Q: The target is the disulfide bond reductase DsbH from Bacteroidota: MKWIVSCLLIFSVIAVKAQTSTPLDSSVWHSNYPAALEQAKETDKPLLMVFSGSDWCKPCIMLREQILVKPEFSDWARAHVVCVTLDFPSQKKNKLPQYQQQQNDSLAERFNPAGVFPLVVIIDKDENTLGTTGYKDITPVEYISELEKILNH

The starting binder is this nanobody: DVQLVESGGGSVQAGGSLRLSCAASGRTSSIQTMAWFRQAPGKEREFVVAIIRAIGRKSYADSVKGRFTISVDNAKDTVYLQMNSLKPEDTAVYYCAALFLADIRTTEYDYWGLGTQVTVSS

Folding the sequences together gives this model.
Amino acid sequence: MKWIVSCLLIFSVIAVKAQTSTPLDSSVWHSNYPAALEQAKETDKPLLMVFSGSDWCKPCIMLREQILVKPEFSDWARAHVVCVTLDFPSQKKNKLPQYQQQQNDSLAERFNPAGVFPLVVIIDKDENTLGTTGYKDITPVEYISELEKILNH
Amino acid sequence: DVQLVESGGGSVQAGGSLRLSCAASGRTSSIQTMAWFRQAPGKEREFVVAIIRAIGRKSYADSVKGRFTISVDNAKDTVYLQMNSLKPEDTAVYYCAALFLADIRTTEYDYWGLGTQVTVSS
Repeated sequence: MKWIVSCLLIFSVIAVKAQTSTPLDSSVWHSNYPAALEQAKETDKPLLMVFSGSDWCKPCIMLREQILVKPEFSDWARAHVVCVTLDFPSQKKNKLPQYQQQQNDSLAERFNPAGVFPLVVIIDKDENTLGTTGYKDITPVEYISELEKILNH
Repeated sequence: DVQLVESGGGSVQAGGSLRLSCAASGRTSSIQTMAWFRQAPGKEREFVVAIIRAIGRKSYADSVKGRFTISVDNAKDTVYLQMNSLKPEDTAVYYCAALFLADIRTTEYDYWGLGTQVTVSS
């Protein structure tokens, strides 16, 4: 009869507009490049830098959510590289402090002149580029295998 | 499912200025990079400038640096090219292009406009 009406739906509005913004593991990821470079020299490890647009770049968000936040990646990264995130947000509420914005812009001019997002750049402790890669729709273990090819060639 | 319409072309004497516009319509939310290219008669199409619309990161060809300025109005899905100190060598059809990825150095774009003529006379 007439009682059907209200099952209603509170849809949980799955936030169609919610940016998936899982934070990177702070025990693995630096945002300060000079400190990361110092750690790389002290531990004799290369740096893994990620150029990202955390609030506008869909493949950047996919790289983070599918690979960079996963335990398989974090465990591997702690053992093999020093990780640096270089974010370029577009929304006013996410604006970086000026010193960090200037750092990220300067590093992009050096290591990402083509303005590719996302871009993963691996450099040695003397700042020589060892290789680059981007987002790939693969598992964390497969992604690590690609990174190890860069590290071992 | 993206259309790009250029406007603002015309004739001008050397040293003059023109402002081109490119209005995007359709699935514009997927557009990450917008660019201008140009093609003079008998020459290959060449890159002029690109912008990543979300963050304003830009790259200009050396031949236009300092004279041309790209900007974007994201609310209108429109990109502009302000062309100052025009030279006869700037004579070309100017094309707007759009890309669903962020890359300001690629020449491979997903969508292209039909172009607008710019003529610079001495």

How does it sit?

A: Numbering each chain sequentially, the binder's Gln32 in CDR1 and Ile52, Ala54 and Ile55 in CDR2 gather around target Trp56. CDR3 follows the target loop from Pro113 to Phe117, making backbone hydrogen bonds. All structures and outcomes here are computed predictions, with no experiment behind them.

Q: What does A102G do? In CDR3, binder Ala102 touches target Trp56 and Phe117 and bonds backbone to backbone with the latter.

A: The mutant does about as well in silico, so the baseline, the best design so far, stands. Its pose differs, however, with the glycine only grazing target Pro59. The tie therefore says little about whether the original pose needs alanine.

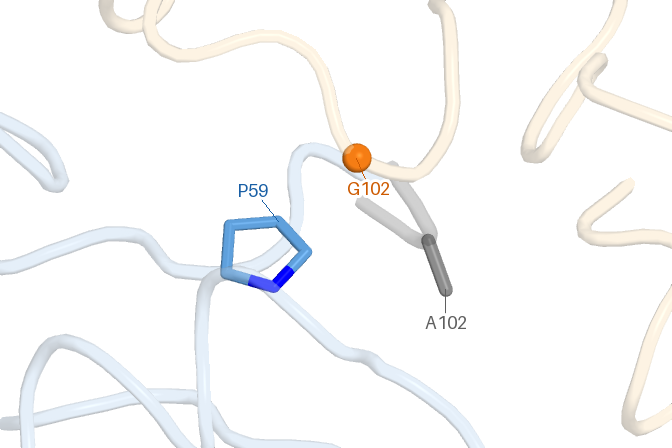
A102G near target Pro59, with the old binder overlaid on the new pose, the old side chain gray, the new residue orange and the target blue. The close-ups each come from a single predicted structure, whose polar contacts are dashed; a bond that most other predictions lack is treated as absent in the text.

Q: What about A54M with R105L? Binder Ala54 touches target Trp56, and Arg105 in CDR3 lies against target Pro113 and Ala114.

A: The modelled interface deteriorates. Methionine still meets target Trp56, while leucine keeps Ala114 but loses Pro113. That loss may matter, though the pair cannot separate the effects.

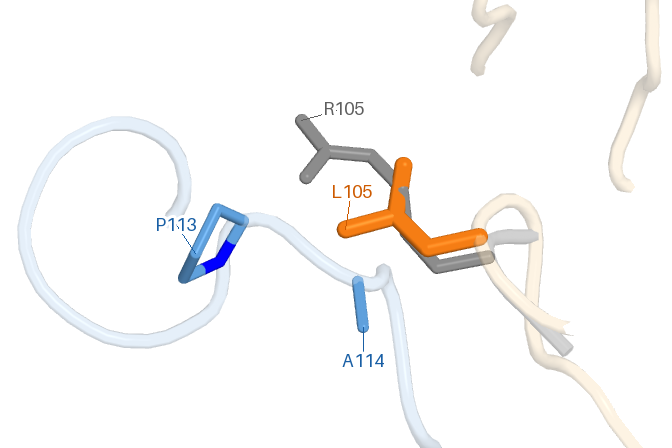
R105L beside target Pro113 and Ala114.

Q: And I55F, where the binder's isoleucine rests on target Trp56 and Phe117?

A: It is predicted to impair binding severely. No reliable pose emerges, perhaps because a rigid ring fits poorly beside those aromatics.

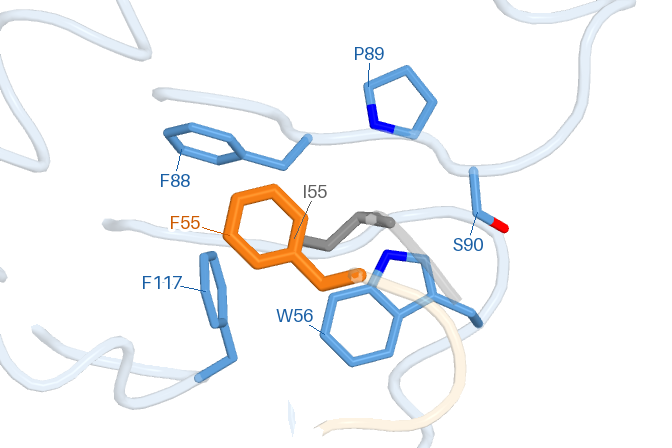
I55F among target Trp56, Phe88 and Phe117.

Q: Suppose I55P comes with R57P, replacing that isoleucine and the CDR2 arginine that hydrogen-bonds to the backbone of target Asn112?

A: The mutant underperforms badly in silico and has no dependable placement. Prolines restrict the backbone and may distort CDR2, and proline cannot donate arginine's hydrogen bond.

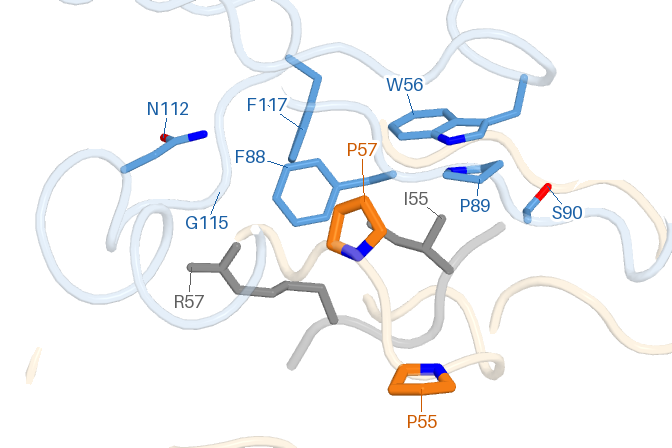
I55P and R57P near target Trp56, Asn112 and Phe117.

Q: How does R105I fare, given the binder arginine's contacts with target Pro113 and Ala114?

A: It is predicted to be harmful. Isoleucine reaches only target Ala114, and binder Ile104 stops packing on that residue. A shorter, branched side chain probably covers this loop less well.

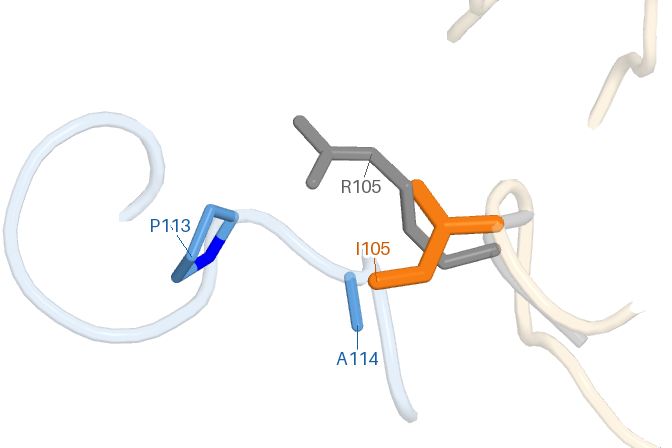
R105I beside target Pro113 and Ala114.

Q: What happens with A102P, at the binder alanine that pairs with target Phe117's backbone?

A: The modelled interface deteriorates sharply, leaving no trustworthy pose. Proline has no amide hydrogen and constrains the loop, either of which could upset that pairing.

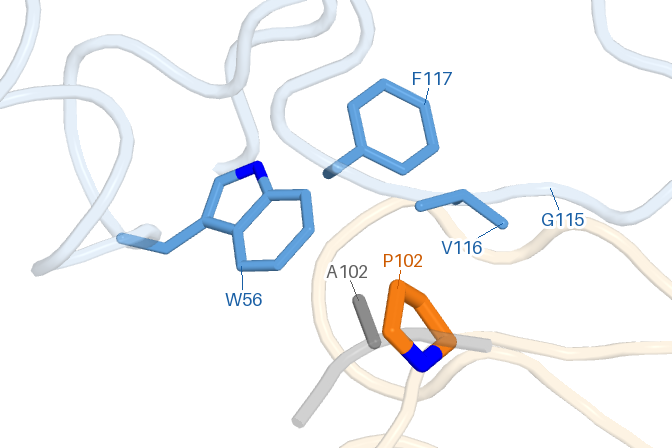
A102P near target Trp56, Val116 and Phe117.

Q: And Q32L, where the binder's glutamine leans on target Trp56?

A: This outperforms the start in silico and becomes the baseline. Leucine touches the same tryptophan, and a nonpolar side chain plausibly suits its ring better than an amide does.

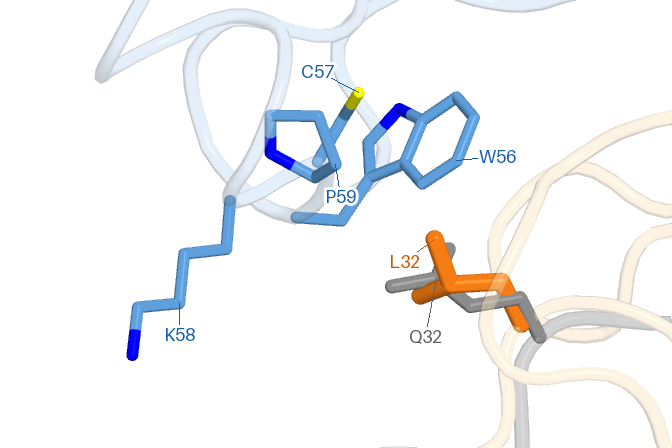
Q32L near target Trp56, Cys57, Lys58 and Pro59.

Q: What about I104L with R105L? Binder Ile104 now touches target Ala114 and Gly115, bonding to Ala114's backbone. Binder Arg105 touches target Pro113 and Ala114, hydrogen-bonding to Pro113's backbone.

A: The pair is predicted to be harmless but no help, so the baseline stays. Binder Leu104 preserves isoleucine's contacts, while Leu105 keeps only target Ala114. Binder Ile52 gains target Gly115, and binder Arg57 loses its bond to target Asn112. Gains and losses may cancel.

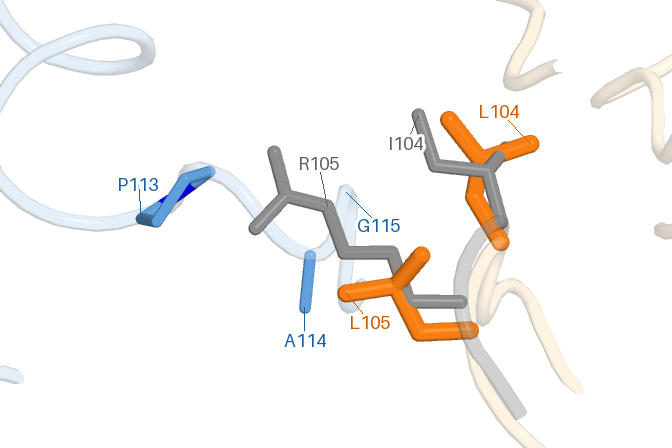
I104L and R105L along target Pro113, Ala114 and Gly115.

Q: And R105L with T106S, changing that arginine and its CDR3 neighbour, a threonine with no lasting target contact?

A: This underperforms by a wide margin in silico. The leucine touches only target Ala114, and the serine makes no steady contact either. Binder Ile52 gains target Gly115, but binder Leu32 leaves target Trp56, suggesting a shift beyond CDR3.

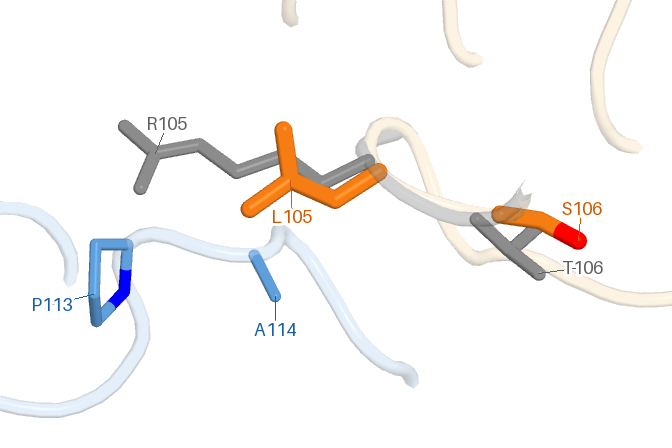
R105L and T106S near target Pro113 and Ala114.

Q: How about R105M, replacing the binder arginine's packing and hydrogen bond at target Pro113?

A: The modelled interface is about as good, and the change is not kept. Methionine loses the bond but still touches target Pro113 and Ala114. Length and flexibility seem to matter more here than charge.

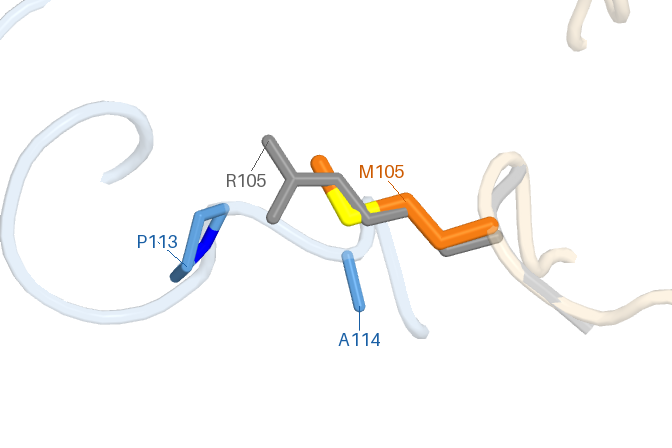
R105M beside target Pro113 and Ala114.

Q: What of L32Y with I55M? Binder Leu32 touches target Trp56, and Ile55 now sits against target Trp56, Phe88, Ser90 and Phe117.

A: Together they are predicted to be very harmful, and the pose becomes uncertain. Tyrosine's bulk or methionine's longer, unbranched shape could disturb the packing around the tryptophan.

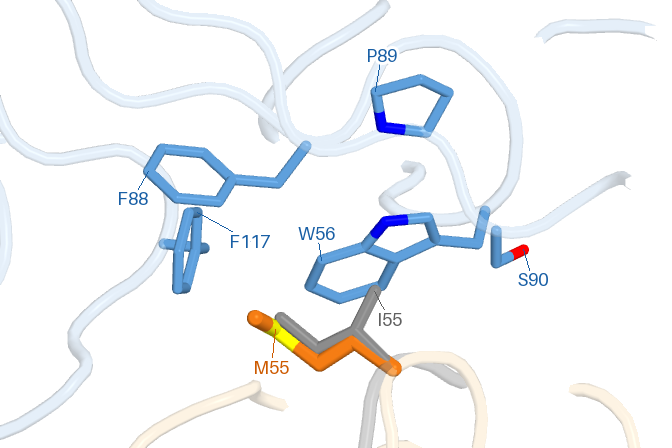
I55M among target Trp56, Phe88, Ser90 and Phe117.

Q: And R105L alone, at the binder arginine covering target Pro113 and Ala114?

A: It is predicted to impair binding. Leucine again loses target Pro113, probably the cost, although binder Ile52 gains target Gly115. By comparison, I104L seems to have offset this loss and T106S to have deepened it.

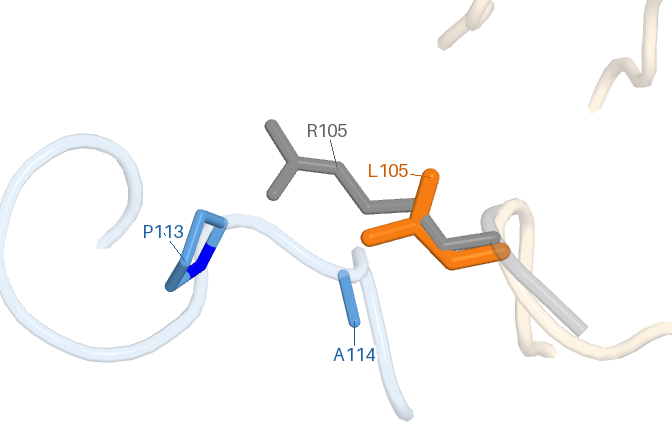
R105L next to target Pro113 and Ala114.

Q: What about I55L with A102W? Both original binder residues touch target Trp56 and Phe117.

A: The modelled interface deteriorates greatly, with no credible pose. Tryptophan may be too large for alanine's place, though leucine's different branching could also contribute.

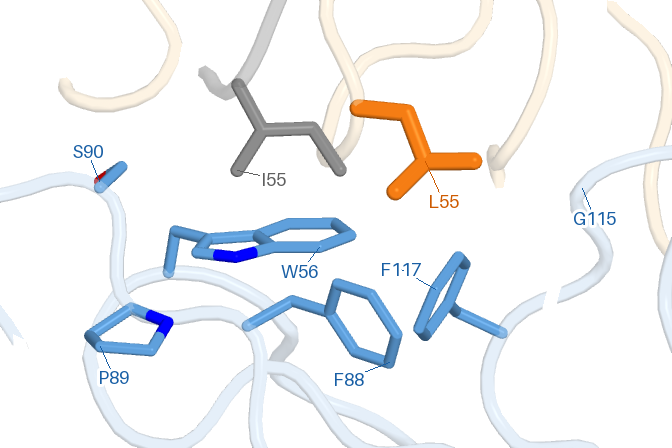
I55L near target Trp56, Phe88 and Phe117.

Q: And A102L by itself, at that same binder alanine?

A: The mutant heavily underperforms in silico and cannot be placed reliably. This suggests little room beside target Trp56 and Phe117 when the backbones are paired.

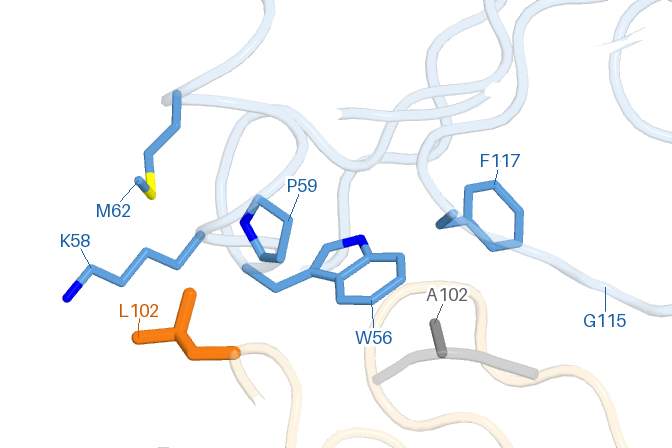
A102L overlaid on the earlier design's pose, near target Trp56, Pro59 and Phe117.

Q: What do D103F and I104L do? In CDR3, Asp103 touches target Val116, and Ile104 lies along target Ala114 and Gly115.

A: They are predicted to improve binding, and both enter the baseline. Binder Phe103 rests on target Val116, plausibly a better partner for a ring than for a charge. Binder Leu104 packs on target Gly115 and makes backbone bonds with it and Ala114, while binder Arg105 also bonds to Ala114's backbone.

Binder Arg57 trades its bond to target Asn112 for a salt bridge with target Asp105 and contact with Phe117. Binder Leu32 and Ile55 lose target Trp56 and Phe117, respectively. Neither change can take sole credit.

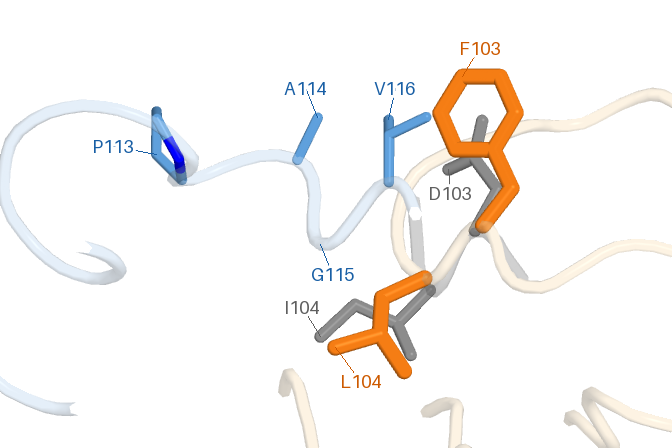
D103F and I104L along target Ala114, Gly115 and Val116.

Q: And I52L with R57Y? Binder Ile52 touches target Trp56 and Phe117. Binder Arg57 touches Phe117 too, and holds target Asp105 by its charge and its backbone.

A: The mutant underperforms in silico. Leucine keeps only target Phe117, while tyrosine touches target Gly115 and Phe117 but loses Asp105. Either the missing salt bridge or the lost tryptophan contact could explain it.

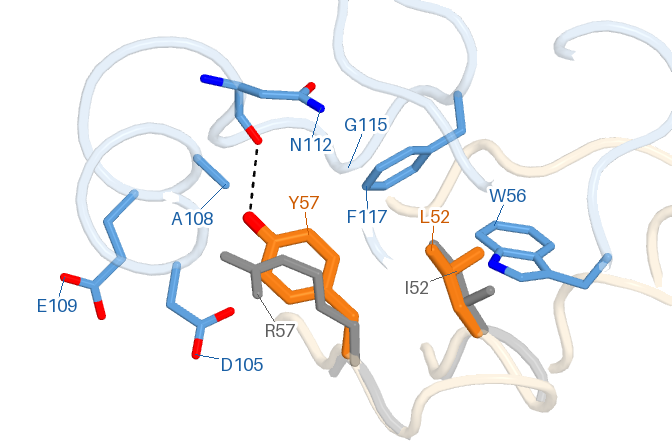
I52L and R57Y near target Trp56, Asp105, Gly115 and Phe117.

Q: How does R105L fare on this baseline, where the binder's arginine packs on target Ala114 and bonds to its backbone?

A: It is predicted to be neutral and is not kept. Leucine preserves both interactions. The arginine no longer touches target Pro113, so there is probably less to lose.

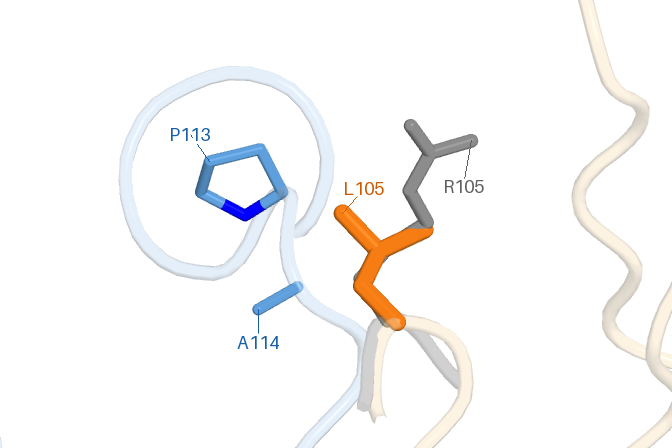
R105L with target Pro113 and Ala114.

Q: Which design is best overall?

A: The one carrying Q32L, D103F and I104L, which far outperforms the start in silico and has a confidently modelled interface: DVQLVESGGGSVQAGGSLRLSCAASGRTSSILTMAWFRQAPGKEREFVVAIIRAIGRKSYADSVKGRFTISVDNAKDTVYLQMNSLKPEDTAVYYCAALFLAFLRTTEYDYWGLGTQVTVSS

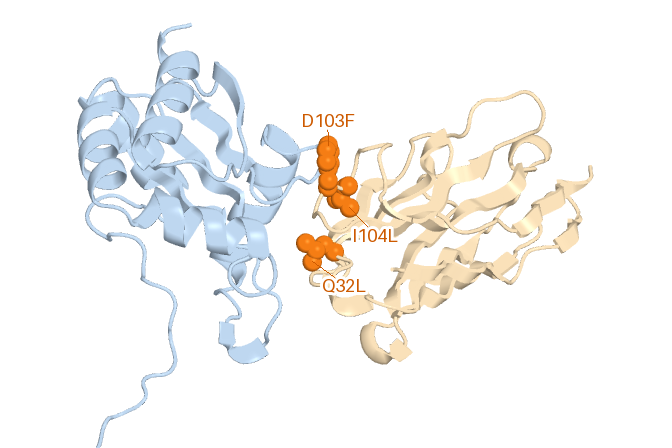
The final complex, with the target pale blue, the binder pale orange and the side chains that differ from the start as orange spheres.

Q: What does this target want from a binder?

A: The predictions favor close nonpolar packing around target Trp56 and Phe117, carried by binder Ile52, Ala54, Ile55 and a small Ala102. They also favor CDR3 backbone bonds to target Ala114, Gly115 and Phe117, with binder Phe103 and Leu104 as a pair. Binder Arg57 supplies a positive charge for target Asp105. Leucine is preferred to glutamine at binder position 32, although its tryptophan contact does not persist.

Binder position 105 appears to need a long, flexible side chain when it reaches target Pro113, and otherwise tolerates leucine. The predictions argue against bulk or proline at binder position 102, and against replacing binder Ile55: every mutant that did so fared far worse, though only phenylalanine was tried alone.